# Substitutions in a minibinder against a DUF3145 protein

The target is a DUF3145 domain-containing protein from Microbacteriaceae.

Target sequence: MTAAHTLRRHPATTAGVVWIHASQRAMRTHLEWAVGHAVGDALRFVWQPQPAEPGAERAEVHWSGPVGTGAAIASALAGWRDVRFEVTEDPTPGSDGMRWMHTPQLGITAQRIDASGSIVVPEDRIRGAIDAAGTDGRRLLAALDDAMGGAWDRELETYRHASDAAPVIALHRVG

Starting binder sequence: MILRPLPMNEEDFAFLKRAIEEMEDKEDLEQLLKAMEHFYELYGGNPDYRRKVEALMRVLRRRMQ

Every structure and effect on binding described here is a computational prediction, and none has been measured.

## Q31L

In the starting binder, Q31 lies in helix 2 against target Q24. Is Q31L predicted to be beneficial for engaging the target?

Result: No, it is predicted to be detrimental. Leucine reaches target A26 and M27 as well as Q24, but binder L32 loses target H30 and binder M36 loses target W80. The extra hydrophobic contact may come at the cost of how the helix sits. The starting binder remains the working design.

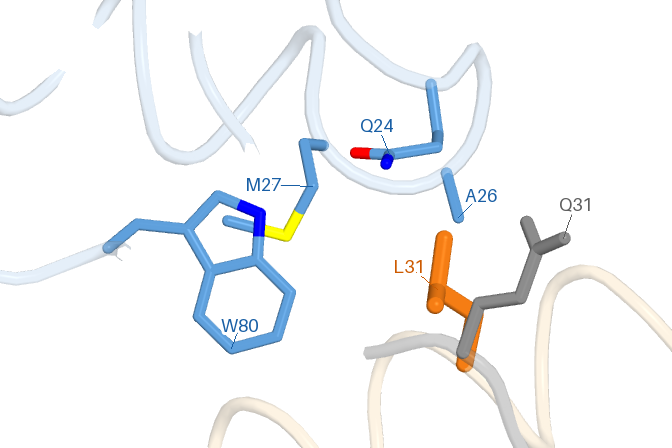
Q31L near target Q24, A26, M27 and W80, with the old side chain gray, the new one orange and target residues blue. Dashes in these pictures mark polar contacts in a single prediction; the description keeps to bonds found in a majority of the models.

## L16Y

Binder L16, in helix 1, rests against target H30 and W33. In which direction, if any, does L16Y move predicted binding?

Result: Downward. The mutant cannot be placed reliably on the target, so its contacts are unknown. A rigid tyrosine may fit poorly beside two target rings that accommodate leucine.

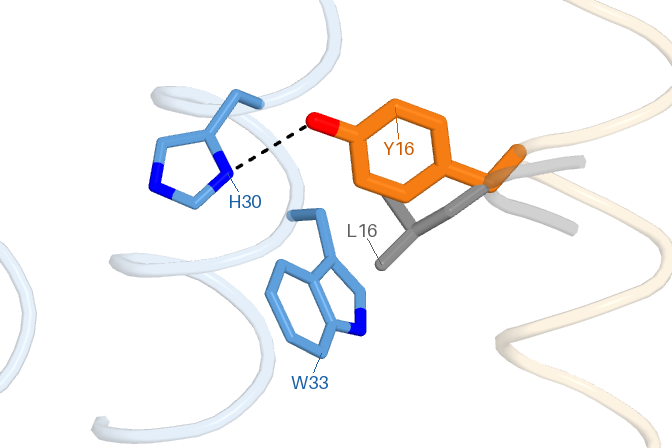
L16Y beside target H30 and W33.

## Q31N

Q31N shortens the binder side chain that touches target Q24 while keeping its amide. Is the predicted outcome better, worse or a tie?

Result: Far worse, with no dependable bound structure. Asparagine has less reach and favors helices less than glutamine does. Since leucine also falls short, this position may need glutamine's combination of length and polarity.

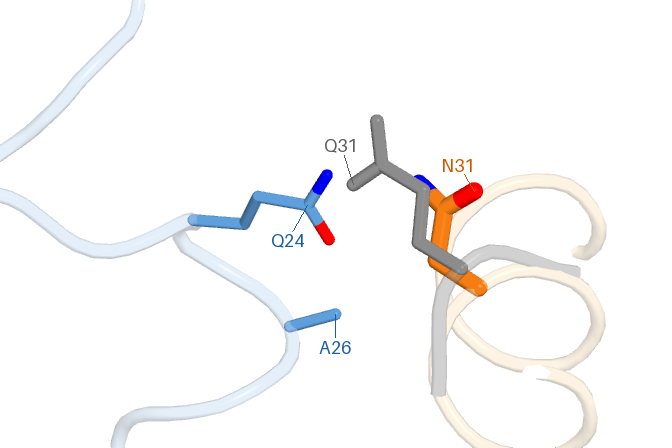
Q31N near target Q24 and A26.

## P7S/F15Y/D25S/A35V

Binder P7, in the opening loop, only grazes target W33 and H37, while F15 lies on target T29 and W33. Binder D25, in the loop between helices 1 and 2, forms a salt bridge with target R25, and A35 meets target M27 and W80. Is the P7S/F15Y/D25S/A35V mutant expected to hold the target as well as before?

Result: No, it is expected to hold far less well, and its placement is uncertain. Losing the salt bridge or crowding position 35 could be responsible, but no substitution can be singled out.

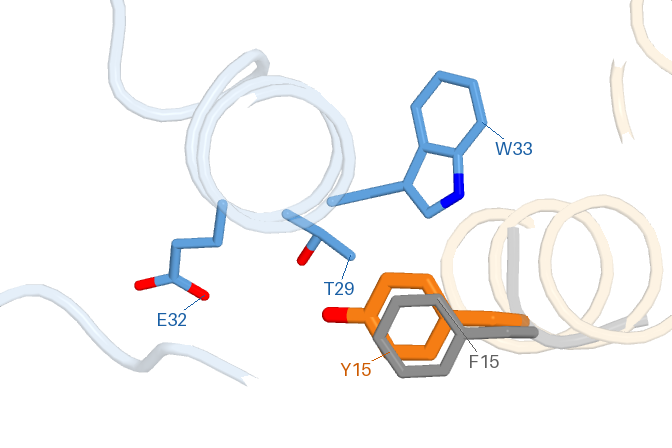
F15Y near target T29, E32 and W33, with the mutant laid onto the earlier design's pose.

## D12L

Binder D12, in helix 1, lies against target W33 and hydrogen bonds to both it and H37. Does D12L undermine the working design's predicted binding?

Result: Yes, severely, and no trustworthy pose emerges. Leucine's side chain cannot form hydrogen bonds, which suggests that the aspartate helps fix helix 1 in place.

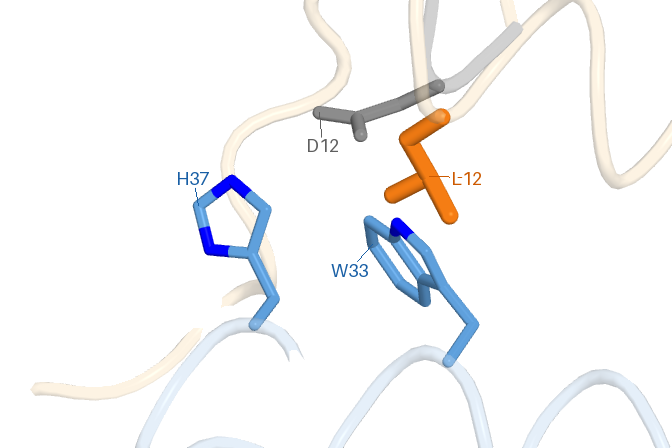
D12L beside target W33 and H37, with the mutant laid onto the earlier design's pose.

## L6V

Binder L6, in the opening loop, nestles among target W33, A34, H37 and A76. Can L6V be regarded as beneficial for predicted binding?

Result: Yes, and the mutant becomes the working design. Valine touches the same residues, so the contacts do not explain the gain. Its smaller, branched side chain may fit more easily or restrain the loop.

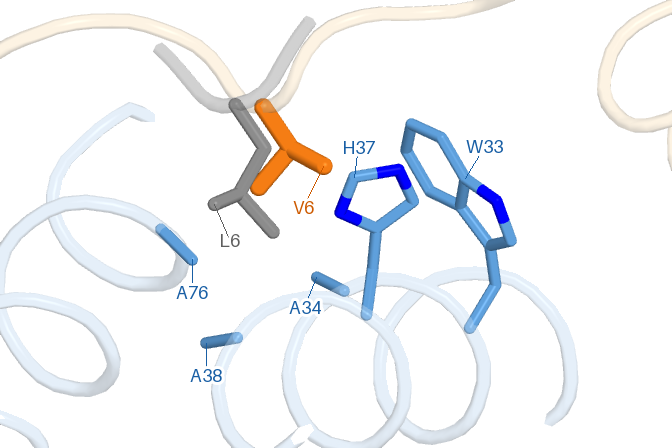
L6V among target W33, A34, H37, A38 and A76.

## R62E

Binder R62, in helix 3, makes no lasting contact with the target. Which way, if at all, does R62E shift predicted binding?

Result: Upward, and R62E is carried forward. The glutamate also stays clear of the target, although binder H38 regains a hydrogen bond to target R81. The effect is presumably indirect, perhaps because a less positive binder suits a site bearing arginines.

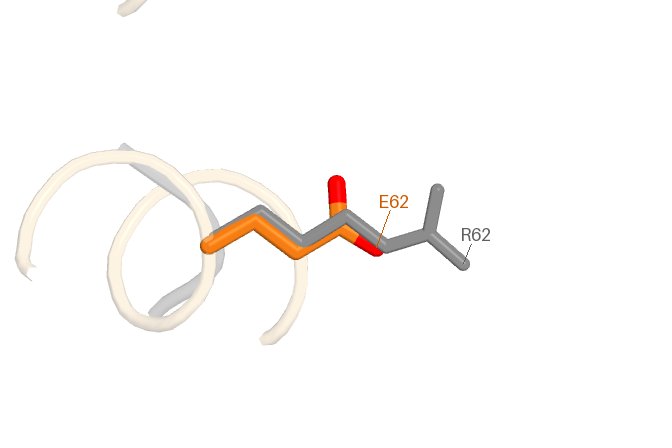
R62E, with no target residue close enough to be drawn.

## R4E/L32Y/L42A/E54K

The backbone of binder R4 hydrogen bonds to target S75. In helix 2, binder L32 touches target H30 and L42 touches target G79, while E54 in helix 3 has no steady partner on the target. Does R4E/L32Y/L42A/E54K come out better, worse or tied in the prediction?

Result: Better, and all four substitutions enter the working design. Binder Y32 lies against target M27 and H30 and hydrogen bonds to H30, while E4, A42 and K54 make no steady target contact. The new bond is a plausible contributor, but this mutant cannot apportion the credit.

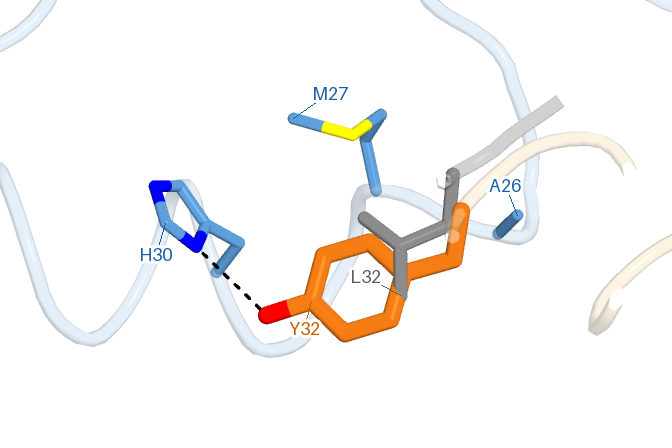
L32Y beside target A26, M27 and H30.

## F13V

Binder F13 sits in helix 1 without consistently touching the target. Is the F13V mutant predicted to hold on as well as the working design?

Result: Yes, and even better, so F13V is kept. Valine makes no steady target contact either, but binder L16 and M36 now meet target H30, and M36 regains target W80, while some other contacts fade. Removing the ring may let the helices settle differently.

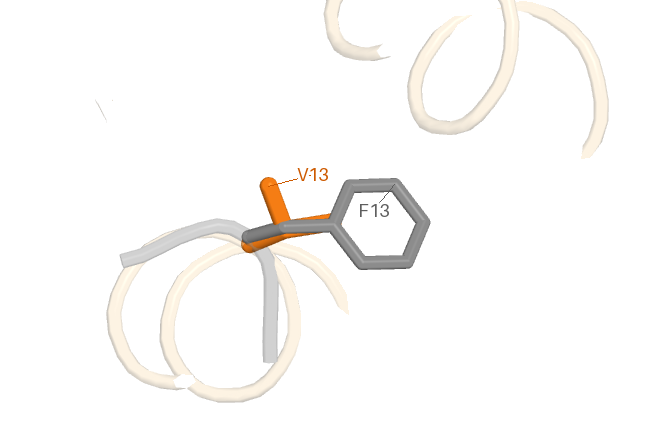
F13V, with no target residue near enough to be shown.

## V6F/L16V/D25P/A35S

Binder V6 touches target W33, H37 and A76, and L16 touches target H30 and W33. Binder D25 pairs with target R25, and A35 faces target M27 and W80. Does V6F/L16V/D25P/A35S erode the binding predicted for the working design?

Result: Yes, greatly, leaving no reliable model of the complex. The mutant reshapes hydrophobic contacts and removes a salt bridge at once, so the cause remains open.

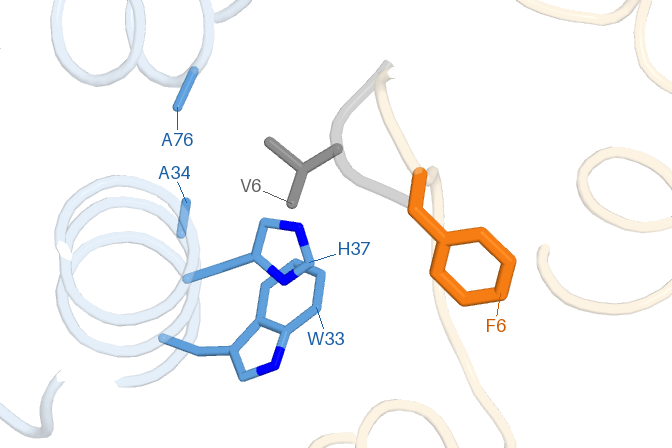
V6F among target W33, A34, H37 and A76, with the mutant laid onto the earlier design's pose.

## Y32V

Binder Y32 both leans on target H30 and hydrogen bonds to it. Is Y32V expected to benefit engagement of the target?

Result: No, it is expected to be strongly detrimental. Valine touches target A26 and H30 but offers no hydrogen bond, and binder M36 loses H30. Either the missing ring or the missing hydroxyl could account for this.

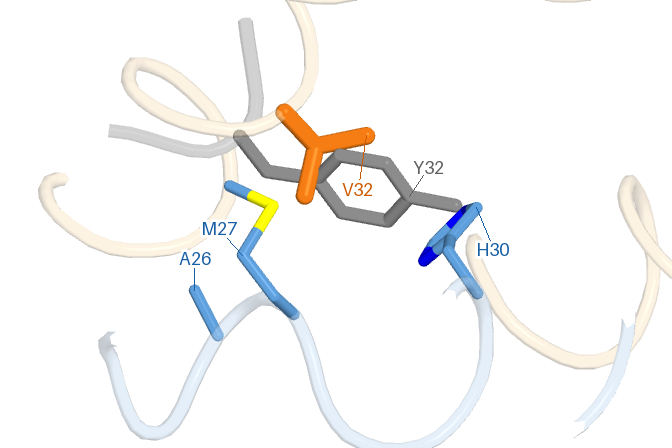
Y32V near target A26, M27 and H30.

## L3F/E4D/F15W/Q31L

Binder L3 brushes target S75 and A78, and E4 brushes S75. Binder F15 covers target T29 and W33, and Q31 meets target Q24. What is the direction of any predicted change in binding for L3F/E4D/F15W/Q31L?

Result: Downward. Binder F3 settles onto target S75, A78 and I108, and D4 stays marginal, but W15 loses target W33. Binder L31 again adds target A26 and M27, and binder M36 again loses target W80. That echo makes Q31L a suspect without establishing it as the cause.

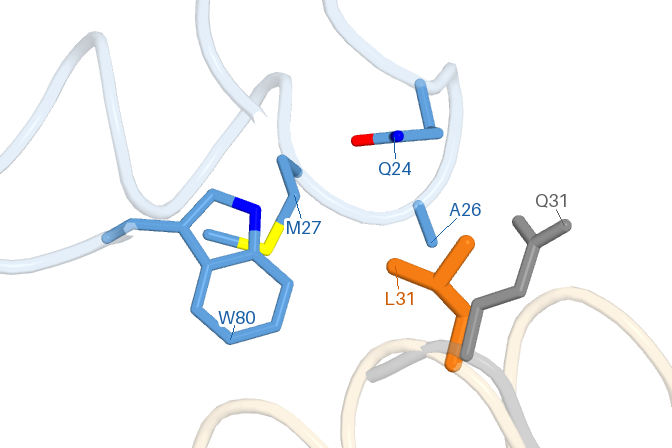
Q31L near target Q24, A26, M27 and W80.

## F15H

F15H puts a smaller, more polar ring where binder F15 contacts target T29 and W33. Is the prediction better, worse or a tie?

Result: About a tie, so the working design keeps F15. Histidine retains target T29 but not W33, while binder L16 picks up T29. The contact between this position and W33 appears dispensable.

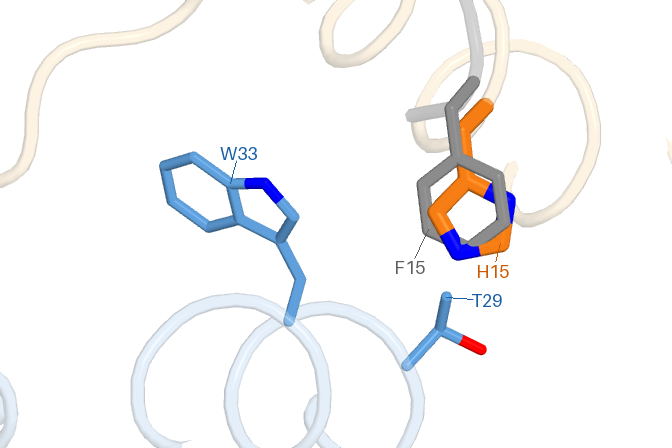
F15H beside target T29 and W33.

## P7D

In the working design, binder P7 rests against target H37. Should the P7D mutant be expected to hold the target as well as before?

Result: Yes, about as well in the prediction, and P7 stays. The backbone of binder D7 hydrogen bonds to target H37, apparently an even trade for the proline's packing.

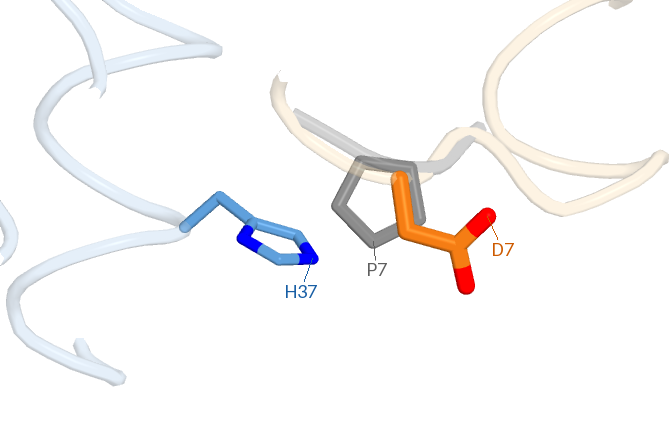
P7D next to target H37.

## A19E

Binder A19, in helix 1, sits against target T29. Does A19E detract from the working design's predicted binding?

Result: Yes, it does. Glutamate keeps the contact and adds a hydrogen bond to T29, but binder L16 loses target H30 and binder M36 loses target W80. Fitting a long, charged side chain here may cost more than the bond repays.

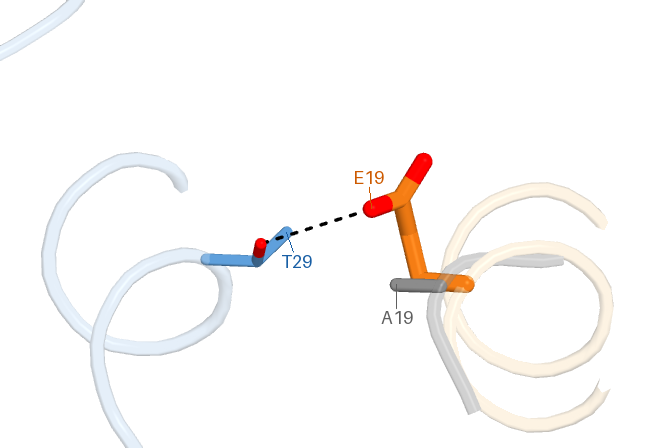
A19E beside target T29.

## M23L/Y32F/H38E/F39L

Binder M23 touches target A26, and Y32 hydrogen bonds to target H30. Farther along helix 2, binder H38 hydrogen bonds to target R81, and F39 lies on target G79 and W80. Can M23L/Y32F/H38E/F39L be considered beneficial for modelled binding?

Result: No, it is modelled as highly detrimental. Binder L23 hardly reaches A26, and F32 loses the bond to H30, although L39 keeps its predecessor's partners. Binder E38 bonds to the backbone of R81 but brings a negative charge close to target D82. Any of these shortcomings could contribute, and a new salt bridge from binder K34 to D82 does not offset them.

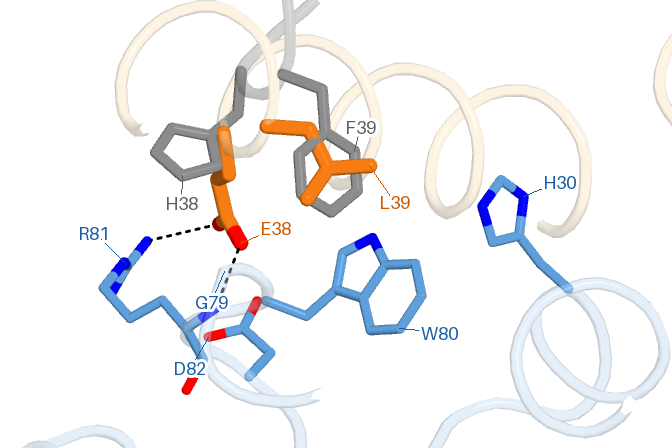
H38E/F39L near target H30, G79, W80, R81 and D82.

## Y32F

On its own, Y32F removes only the hydroxyl through which binder Y32 bonds to target H30. In which direction, if any, does predicted binding move?

Result: Sharply downward. Phenylalanine touches target A26, M27 and H30, yet binder L16 and M36 both lose H30. Together with Y32V, this suggests that the hydroxyl's hydrogen bond organizes the surrounding interface and that a ring alone is insufficient.

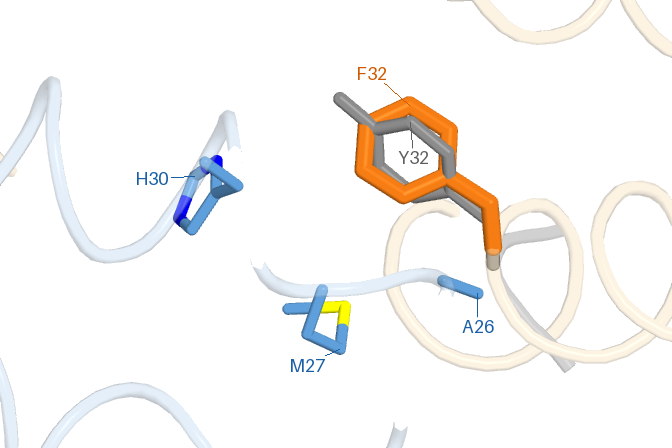
Y32F beside target A26, M27 and H30.

## A35F

Binder A35, in helix 2, fits against target M27 and W80. Is A35F predicted to be better, worse or a tie?

Result: Far worse. The ring keeps both partners and reaches target H30, while binder L16 loses H30 and binder M36 loses H30 and W80. It probably crowds a space suited to a methyl group.

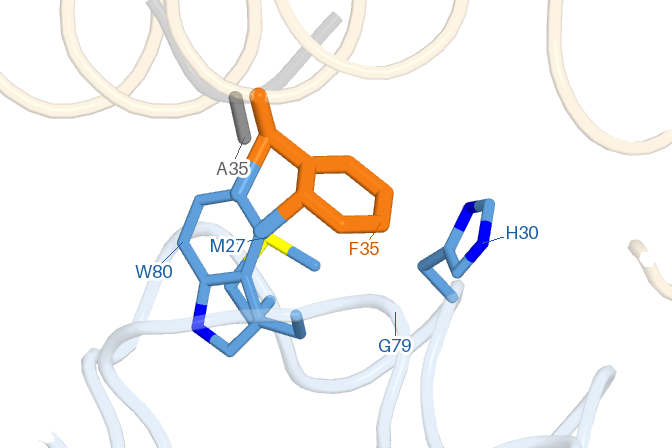
A35F among target M27, H30, G79 and W80.

## The overall best design

The best design carries R4E/L6V/F13V/L32Y/L42A/E54K/R62E. It is predicted to bind far better than the starting binder, with a confidently modelled interface.

Final binder sequence: MILEPVPMNEEDVAFLKRAIEEMEDKEDLEQYLKAMEHFYEAYGGNPDYRRKVKALMRVLRERMQ

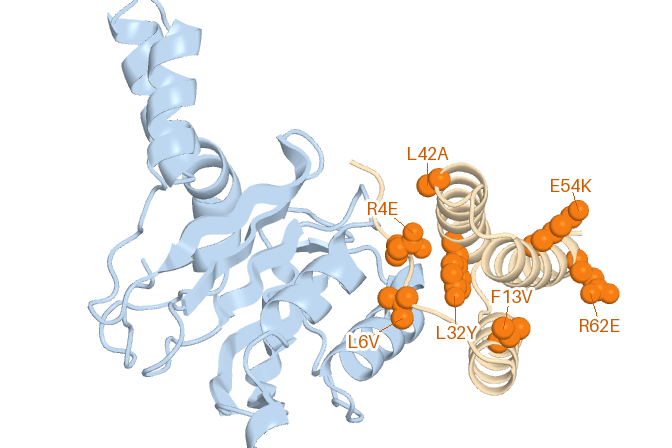
The final complex, with the target pale blue, the binder pale orange and the side chains that differ from the start as orange spheres.

## What this target wants

The predictions favor a binder that covers the target helix bearing H30 and W33 and the loop around W80. The clearest preferences are for hydrogen bonding side chains: tyrosine at binder position 32 for target H30, and aspartate at 12 for target W33. Around these, they favor compact valine at binder position 6, leucine at 16, glutamine at 31 and small alanines at 19 and 35.

Binder D25 and D28 pair with target R25, while binder M36, H38 and F39 engage the loop from target G79 to R81, although none of these binder residues is tested alone. Binder positions 7 and 15 tolerate some change, and positions without target contact, such as 13 and 62, can still improve predicted binding.

The predictions argue against bulky rings at binder positions 16 and 35, against stripping the polar groups from 12 and 32, and, more tentatively, against an acid near target D82. They also discourage adding contacts for their own sake, since a local gain often coincides with lost packing around target H30 and W80.